# Designing an antibody Fv against a DUF503 domain-containing protein from Chloroflexota

Target sequence: MIVSVCKLFLILPSRSLKDKRRIVRSLTEKAASRFRISVSEVDSNDVPAAAVIGMSSVSSESRHANSIIDRAIEFIQAERPDIEMMDVERETLTGF

Starting design, numbered sequentially along each chain: VH: QVQLQQPGAELVKPGASVKLSCKASGYLSTWDSFHWVKQRPGRGLEWIGRIFLYKGRAAYNEKFKSKATLQVDKPSSTAYMQLSSLTSEDSAVYYCARASAKEYNPFAYWGQGTTLTVSS VL: QAVVTQESALTTSPGETVTLTCRSSTGAVAGRYIANWVQEKPDHLFTGLIGGTYFRTPGVPARFSGSLIGDKAALTITGGQTEDEAIYFCALSRNLISVFGGGTKLTVL

A model of the two together, with the target as the first chain:
Amino acid sequence: MIVSVCKLFLILPSRSLKDKRRIVRSLTEKAASRFRISVSEVDSNDVPAAAVIGMSSVSSESRHANSIIDRAIEFIQAERPDIEMMDVERETLTGF
Amino acid sequence: QVQLQQPGAELVKPGASVKLSCKASGYLSTWDSFHWVKQRPGRGLEWIGRIFLYKGRAAYNEKFKSKATLQVDKPSSTAYMQLSSLTSEDSAVYYCARASAKEYNPFAYWGQGTTLTVSS
Amino acid sequence: QAVVTQESALTTSPGETVTLTCRSSTGAVAGRYIANWVQEKPDHLFTGLIGGTYFRTPGVPARFSGSLIGDKAALTITGGQTEDEAIYFCALSRNLISVFGGGTKLTVL
């Protein structure tokens, strides 16, 4: 069993925590629905313009699992071109 | 408001390494980043890389991946770029640029640049 | 790697509206890149203008705006002023990588 995981470190066009929660919820719900993967805000913080989104994909093959995460990242960038991606942390988990 | 201080000039010999500094005034947050940019006459601007304060993680232009190493020292509010194996092609003005989560522009604030001369 | 292309030079007059563009060799900017705009004035005085394609950096005059037009990113100066004479760089960002265009020299006569 292969699990592809990532964290996305994002700067958002948000000036309040309420705006941040709305933007993050919209992104996470759309990505989860489109790619049928687990997507959630992780590493919560009190900076209104900053969010971390975690994603995971399960497959029998590393290329497939990683490809789904790659496409989800591209989808998020296309859905919200007004968001800046500061860092992407990736790992492929094997041996399950 | 936000000021970035860089040394005005550095003179080094071919084959050596140099460590360029960029000291920020004011408060730094874990969501800040520093970018490094090379400018040569008639060649415009070349983006070298960026370091994100959160875990000190850097991303590089492929052209500079074996040339440049980015570091940040949070207590002193100073970003560093080390350039290795210097040649005359490395003679240029090197800028640092900084942004926080508030500016949306990764190139919001700039230093005045360091003129690096590589000469035998 | 993308090649980012800007007009080499443009001329405008005080009070006129001028639009600078920024394109990628790899395709449309929309849905692919974030555009950032930087101004260089004499003696290497650089300042950020527009980030996240649309958003003015704090302190930037309201006459500067960012947008997407067709396949390109655009910087529009509405009612340009003589002090807007400068070189304007676009940087397109994707997947943690930024690439600068060659810059547009704007002359205000």
């Amino acid at each position: 069993m292969i699990v592809s995981v990532c964290k996305l470190f994002l700067i958002l066009p948000s000036r309040s925590l309420k705006d941040k929660r709305r933007i993050v919820r919209s992104l996470t719900e759309k990505a989860a629905s489109r790619f049928r993967i687990s997507v959630s805000e992780v590493d919560s913080n009190d900076v209104p313009a900053a969010a971390v989104i975690g994603m995971s994909s399960v497959s029998s093959e590393s290329r497939h699992a990683n490809s789904i995460i790659d496409r989800a990242i591209e989808f998020i960038q296309a859905e919200r071109p007004d968001i800046e991606m500061m860092d992407v942390e990736r790992e492929t988990l094997t041996g399950f | 408001q936000v000021q970035l201080q860089q040394p005005g000039a550095e003179l080094v010999k071919p084959g050596a390494s140099v460590k360029l500094s960029c000291k920020a005034s004011g408060y730094l947050s874990t969501w800040d980043s520093f970018h490094w940019v090379k400018q040569r006459p008639g060649r415009g601007l070349e983006w070298i890389g960026r370091i994100f304060l959160y875990k000190g993680r850097a991303a590089y232009n492929e052209k500079f991946k074996s040339k440049a190493t980015l570091q940040v020292d949070k207590p002193s509010s100073t970003a560093y770029m080390q350039l290795s194996s210097l040649t005359s092609e490395d003679s240029a003005v090197y800028y640092c640029a900084r942004a926080s989560a508030k500016e949306y522009n990764p190139f919001a604030y700039w230093g005045q640049g360091t003129t690096l001369t590589v000469s035998s | 790697q993308a090649v980012v292309t800007q007009e080499s030079a443009l001329t405008t007059s005080p009070g006129e509206t001028v639009t600078l563009t920024c394109r990628s060799s790899t395709g449309a900017v929309a849905g692919r890149y974030i555009a950032n705009w930087v101004q260089e004035k004499p003696d290497h005085l650089f300042t950020g203008l527009i980030g996240g394609t649309y958003f003015r950096t704090p302190g930037v005059p309201a006459r500067f705006s960012g947008s997407l037009i067709g396949d390109k990113a655009a910087l529009t100066i509405t009612g340009g002023q003589t002090e807007d004479e400068a070189i304007y760089f676009c940087a397109l960002s994707r997947n943690l990588i930024s690439v600068f265009g060659g810059g547009t020299k704007l002359t205000v006569l």

All structures and effects on binding here are computed estimates, not measurements.

## Heavy S33A, R50G, Y104K and light L96M

Do these mutations strengthen the binder's hold on the target?

Prediction: No, binding gets far weaker, and the starting design remains the running best.

No reliable pose emerges. Originally, heavy Arg50 hydrogen-bonds to the backbone of target Met86, which light Leu96 also contacts and heavy Ser33 grazes. Heavy Tyr104 lies against the target's Leu12–Ser14 loop. Disturbing both patches together may be too much.

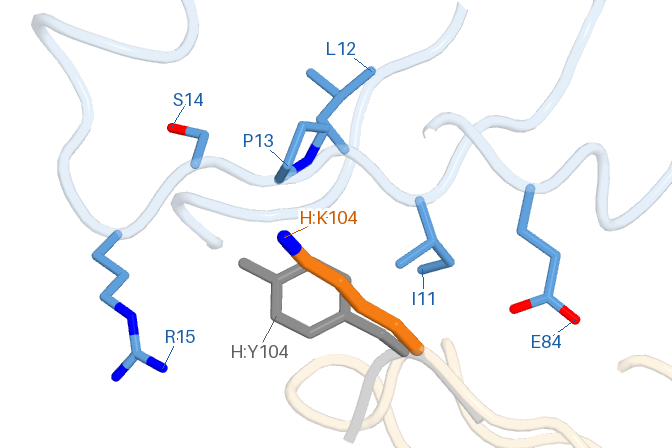
Heavy Y104K is overlaid on the earlier pose near target Leu12, Pro13 and Ser14, with the old side chain gray, the new orange and target residues blue. Here and below, any dashes link polar atoms that lie close in one sampled model; the discussion ignores those that don't recur across predictions.

## Heavy A101P and light F55I

Would this variant bind less well than the running best?

Prediction: No, about as well. Neither mutation is kept.

In CDR-H3, proline rests against target Ile11, Val47, Ala49 and Ala50, where alanine made only glancing contact. In CDR-L2, isoleucine gives up phenylalanine's contact with target Pro13. Gain and loss may cancel.

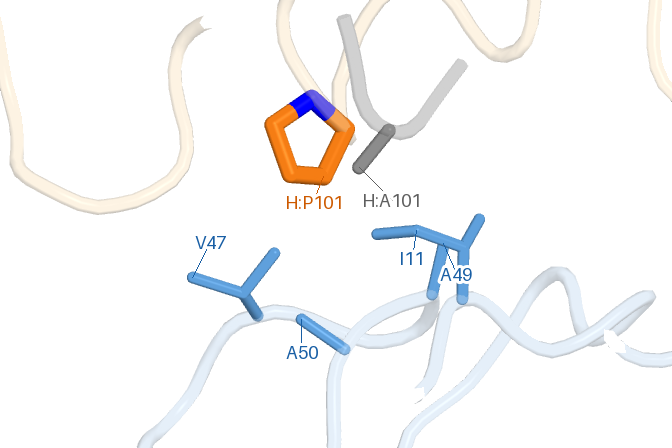
Heavy A101P is shown with target Ile11, Val47, Ala49 and Ala50.

## Light G31D and R56K

Is this variant better, worse or the same for binding?

Prediction: Better. It becomes the running best.

Light Asp31 only brushes target Pro81, while the backbone of light Lys56 gains a hydrogen bond to target Arg15. The pose shifts: heavy Arg50 forms a salt bridge with target Glu84, and heavy Trp31 and Phe52 change partners. The benefit may come from this repositioning.

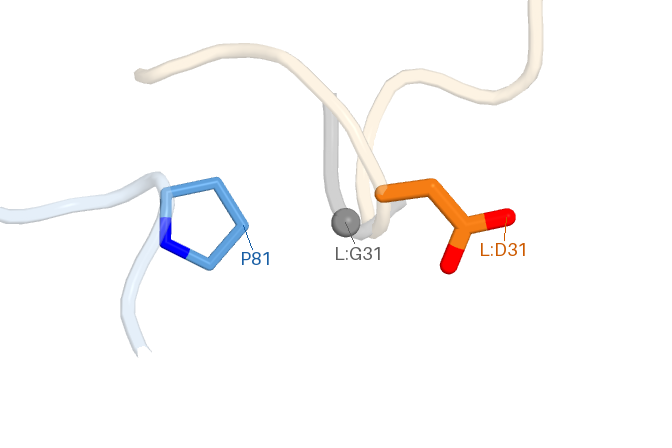
Light G31D is shown near target Pro81, with the old binder overlaid on the new pose.

## Heavy S29F, K55R, A101V and Y104H

Do these mutations improve binding?

Prediction: Yes. All four are carried forward.

Heavy Phe29 settles against target Val47, and heavy Val101 trades a backbone hydrogen bond with target Ala49 for hydrophobic contact with Ile11. Heavy Arg55 keeps lysine's salt bridges to target Asp87 and Glu89 and also leans on Phe9. Heavy His104 adds hydrogen bonds to the backbone of target Leu12 and Ser14. Any of these could contribute.

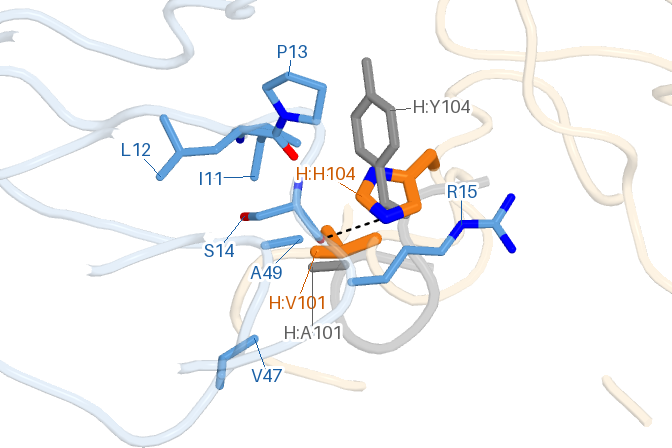
Heavy Y104H and A101V are shown with target Ile11, Leu12, Pro13, Ser14 and Ala49.

## Heavy S33A, R50W, R55K and light L96W

Does this set strengthen the binder's grip?

Prediction: No, binding becomes much weaker. The set is dropped.

Both tryptophans contact target Met86, but heavy Trp50 lacks arginine's hydrogen bond to its backbone. Heavy Lys55 retains only the salt bridge to target Glu89, and heavy Ala33 loses touch. Extra bulk apparently cannot replace these interactions.

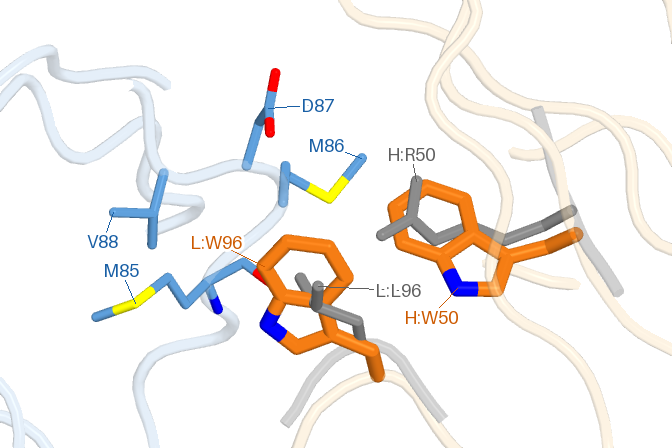
Light L96W and heavy R50W are shown with target Met85, Met86 and Asp87.

## Heavy R50Y and light D31N, Y33R, I34Q

Would this variant bind less well than the running best?

Prediction: Yes, less well, so it is set aside.

Heavy Tyr50 also contacts target Met86 without the hydrogen bond. In CDR-L1, Gln34 only skims the target where isoleucine lay along Asp82, Ile83 and Glu84, and Asn31 and Arg33 make no lasting contact. A new salt bridge from light Arg32 to target Glu74 seems insufficient compensation.

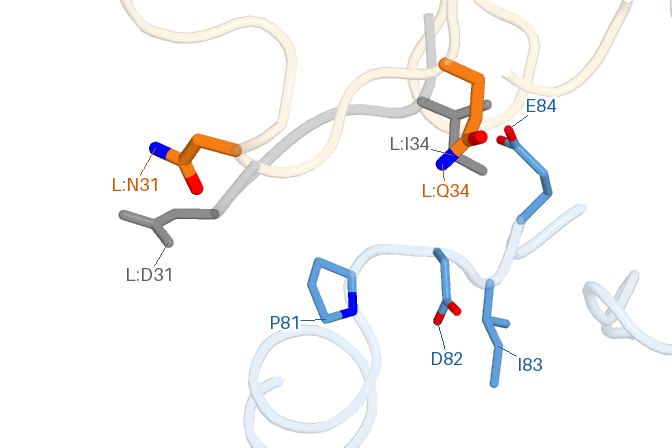
Light I34Q and D31N are shown with target Pro81 through Glu84.

## Heavy F52Y and R57T

Does this variant bind better, worse or the same?

Prediction: Far worse. The running best stands.

The contacts at these CDR-H2 positions do not explain it: Tyr52 keeps phenylalanine's partners, and Thr57 adds a hydrogen bond to target Asp87. However, heavy Trp31 loses target Phe9 and Ile11, suggesting a disturbed hydrophobic patch.

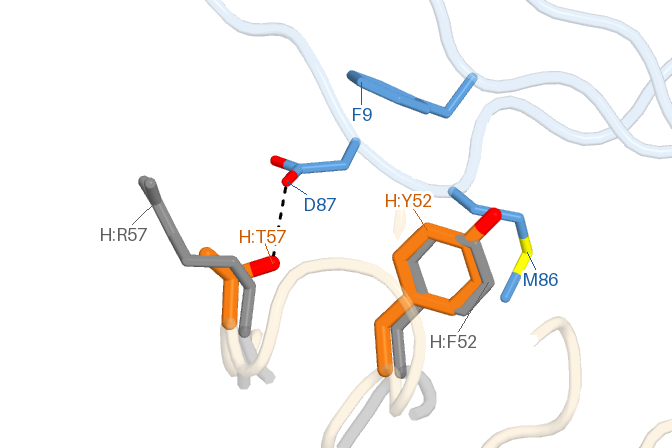
Heavy F52Y and R57T are shown with target Phe9, Met86 and Asp87.

## Heavy F29S and light D31G

Does restoring these starting residues improve binding?

Prediction: No, it makes binding worse. Heavy Phe29 and light Asp31 stay.

Small, polar serine loses the ring's contact with target Val47, a plausible cause. Light position 31 grazes target Pro81 either way, but light Ile34 loses target Ile83, so either reversal could matter.

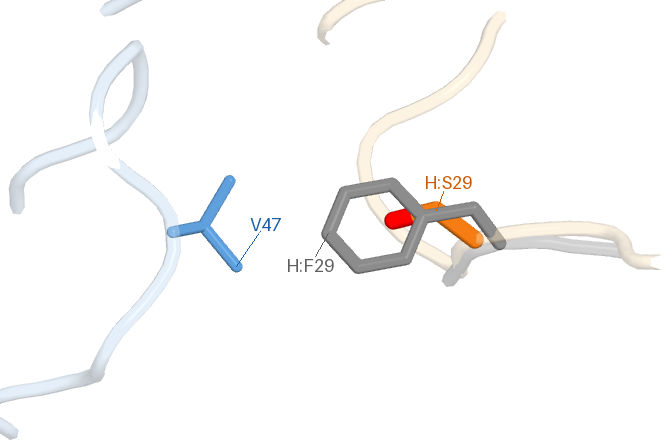
Heavy F29S is shown with target Val47.

## Heavy R55L and light I34D

Does this pair tighten the binder's hold?

Prediction: No, binding weakens sharply, and the pair is discarded.

The complex has no dependable pose. Leucine cannot make heavy Arg55's salt bridges to target Asp87 and Glu89. Aspartate replaces light Ile34, which sat against target Asp82 and Glu84, so charge repulsion may add to the damage.

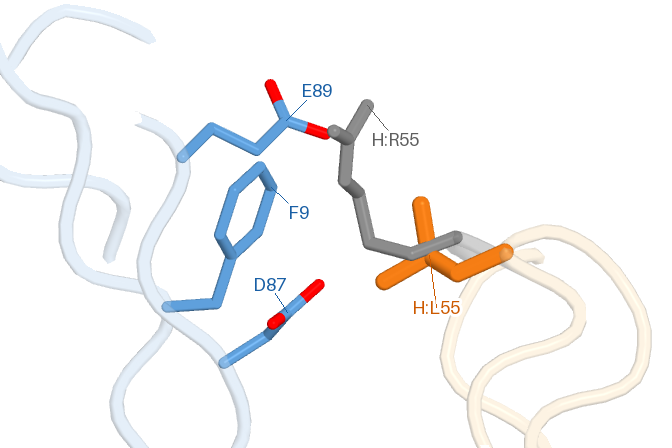
Heavy R55L is shown with target Phe9, Asp87 and Glu89.

## Heavy S33T and F52Y

Would this variant bind less well than the running best?

Prediction: Yes, much less well. Neither mutation is kept.

Heavy Thr33 meets target Met86 more fully than serine did, but heavy Tyr52 and Arg55 both lose contact with target Phe9. Both F52Y variants fare badly, hinting that a hydroxyl suits this nonpolar patch poorly, although it is never tested alone.

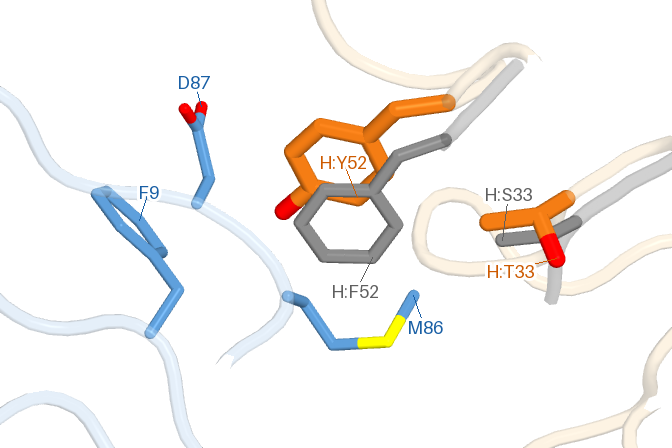
Heavy F52Y and S33T are shown with target Phe9, Met86 and Asp87.

## Heavy W31Q and R55Q

Is this variant better, worse or unchanged in binding?

Prediction: Far worse. The running best stands.

Heavy Trp31, in CDR-H1, covered target Phe9, Ile11, Ala50 and Val52. Glutamine offers neither its broad nonpolar face nor heavy Arg55's charge. The binder adopts a different pose, with heavy Gln31 against target Glu89 and heavy Gln55 against Val88 and Arg90, probably because two anchors are gone.

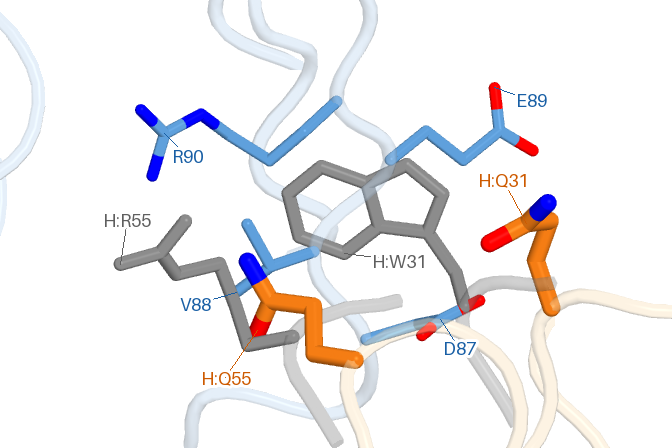
Heavy W31Q and R55Q are shown near target Asp87 through Arg90, with the old binder overlaid on the new pose.

## Light R32I and I34Y

Do these mutations improve binding?

Prediction: No, they make it worse and are dropped.

Light Tyr34 hydrogen-bonds to the backbone of target Asp82 but gives up Ile83 and Glu84, and light Ile32 loses a faint contact with target Pro81. Heavy Arg50 also lets go of target Met86, so the larger ring may unseat the binder.

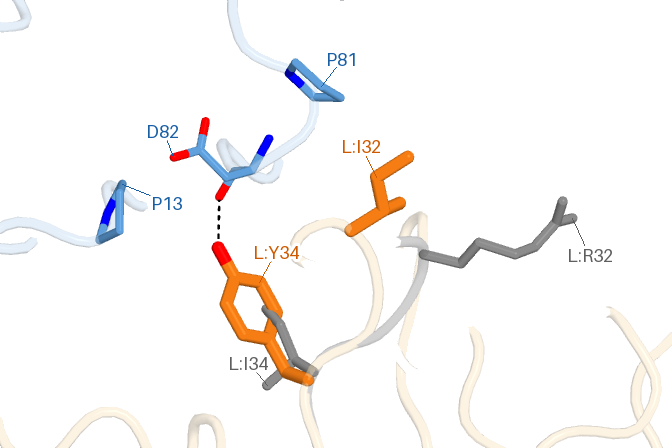
Light I34Y and R32I are shown near target Pro81 and Asp82, with the old binder overlaid on the new pose.

## Light L96M and I97Q

Does this pair strengthen the binder's hold?

Prediction: Yes, it strengthens binding and gives a new running best.

In CDR-L3, flexible Met96 keeps leucine's contact with target Met86 and extends to Asp87, though heavy Trp31 loses target Ile11. Light position 97 makes no stable contact before or after. The longer reach may help, which would point to the other mutations in the first variant, where L96M also appeared.

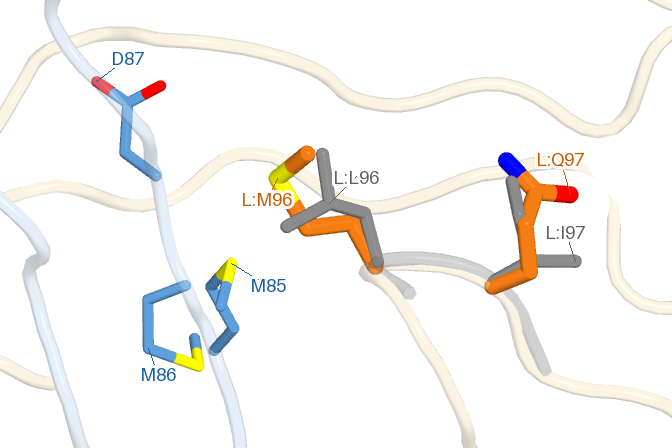
Light L96M and I97Q are shown with target Met85, Met86 and Asp87.

## Heavy V101P and light R32K, I34R, F55L

Would this variant bind less well than the running best?

Prediction: Yes, less well. It is not kept.

Light Arg34 keeps isoleucine's partners and hydrogen-bonds to the backbone of target Ile83, heavy Pro101 still meets target Ile11, and light Lys32 loses only a slight contact. But light Leu55 gives up target Pro13 and Arg15, and heavy His104 loses its bond to Ser14. A looser hold on that loop may outweigh gains elsewhere.

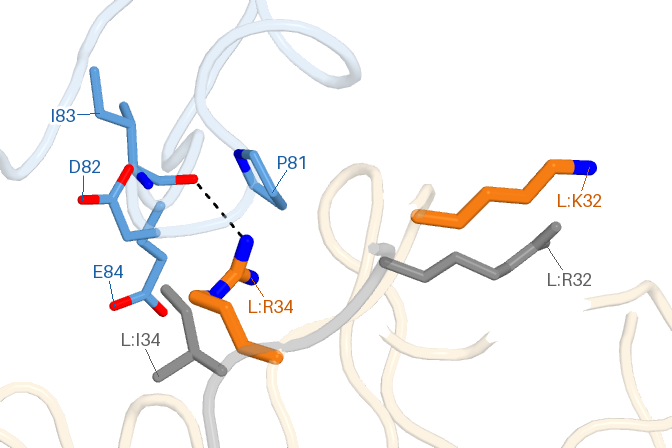
Light I34R and R32K are shown with target Pro81 through Glu84.

## Heavy R57Y and light R32Y, I34E, N95K

Is binding better, worse or the same with these mutations?

Prediction: Far worse. The running best stands.

No trustworthy pose forms. Glutamate at light 34 would face target Asp82 and Glu84, and tyrosine at heavy 57 removes a positive charge beside target Asp87. Both could hurt electrostatically. Light Arg32 and Asn95 had only marginal contacts, but no single cause is isolated.

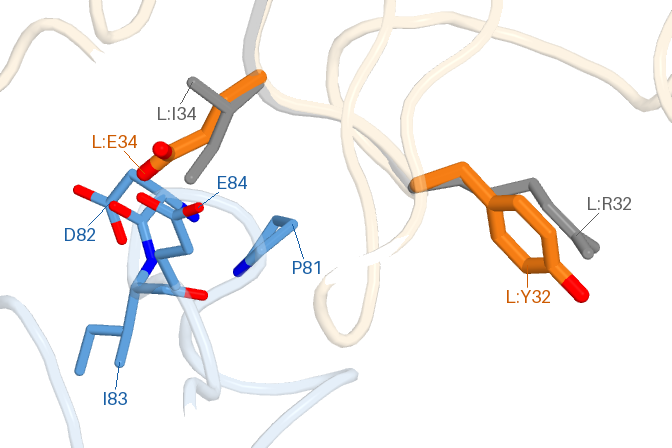
Light I34E and R32Y are overlaid on the earlier pose near target Pro81 through Glu84.

## The final design

The best design carries heavy S29F, K55R, A101V and Y104H with light G31D, R56K, L96M and I97Q. It is predicted to bind far better than the start, with a confidently modelled interface.

Final sequences: VH: QVQLQQPGAELVKPGASVKLSCKASGYLFTWDSFHWVKQRPGRGLEWIGRIFLYRGRAAYNEKFKSKATLQVDKPSSTAYMQLSSLTSEDSAVYYCARASVKEHNPFAYWGQGTTLTVSS VL: QAVVTQESALTTSPGETVTLTCRSSTGAVADRYIANWVQEKPDHLFTGLIGGTYFKTPGVPARFSGSLIGDKAALTITGGQTEDEAIYFCALSRNMQSVFGGGTKLTVL

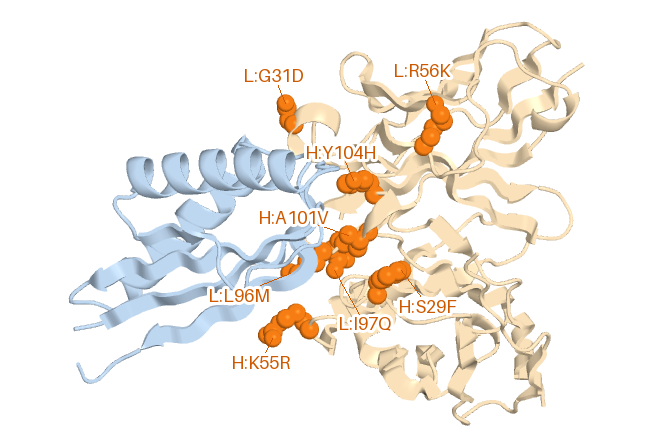
The final complex shows the target in pale blue, the binder in pale orange and side chains that differ from the start as orange spheres.

## What this target wants

The predictions favor hydrophobic cover for the target's strands: heavy Trp31, Phe52 and Tyr54 around Phe9, heavy Val101 on Ile11, and light Met96 on Met86. They favor arginine at heavy 50 to hydrogen-bond to the Met86 backbone, and at heavy 55 and 57 beside the acidic Asp87 and Glu89. The target's Leu12–Arg15 loop suits a hydrogen-bonding histidine at heavy 104 and an aromatic ring at light 55, while Asp82–Glu84 suits isoleucine at light 34.

Because mutations always came in groups, individual preferences remain inferences. The predictions argue against replacing heavy Trp31 or Arg50, removing the charge at heavy 55, placing tyrosine at heavy 52, and replacing light Ile34, especially with an acidic residue.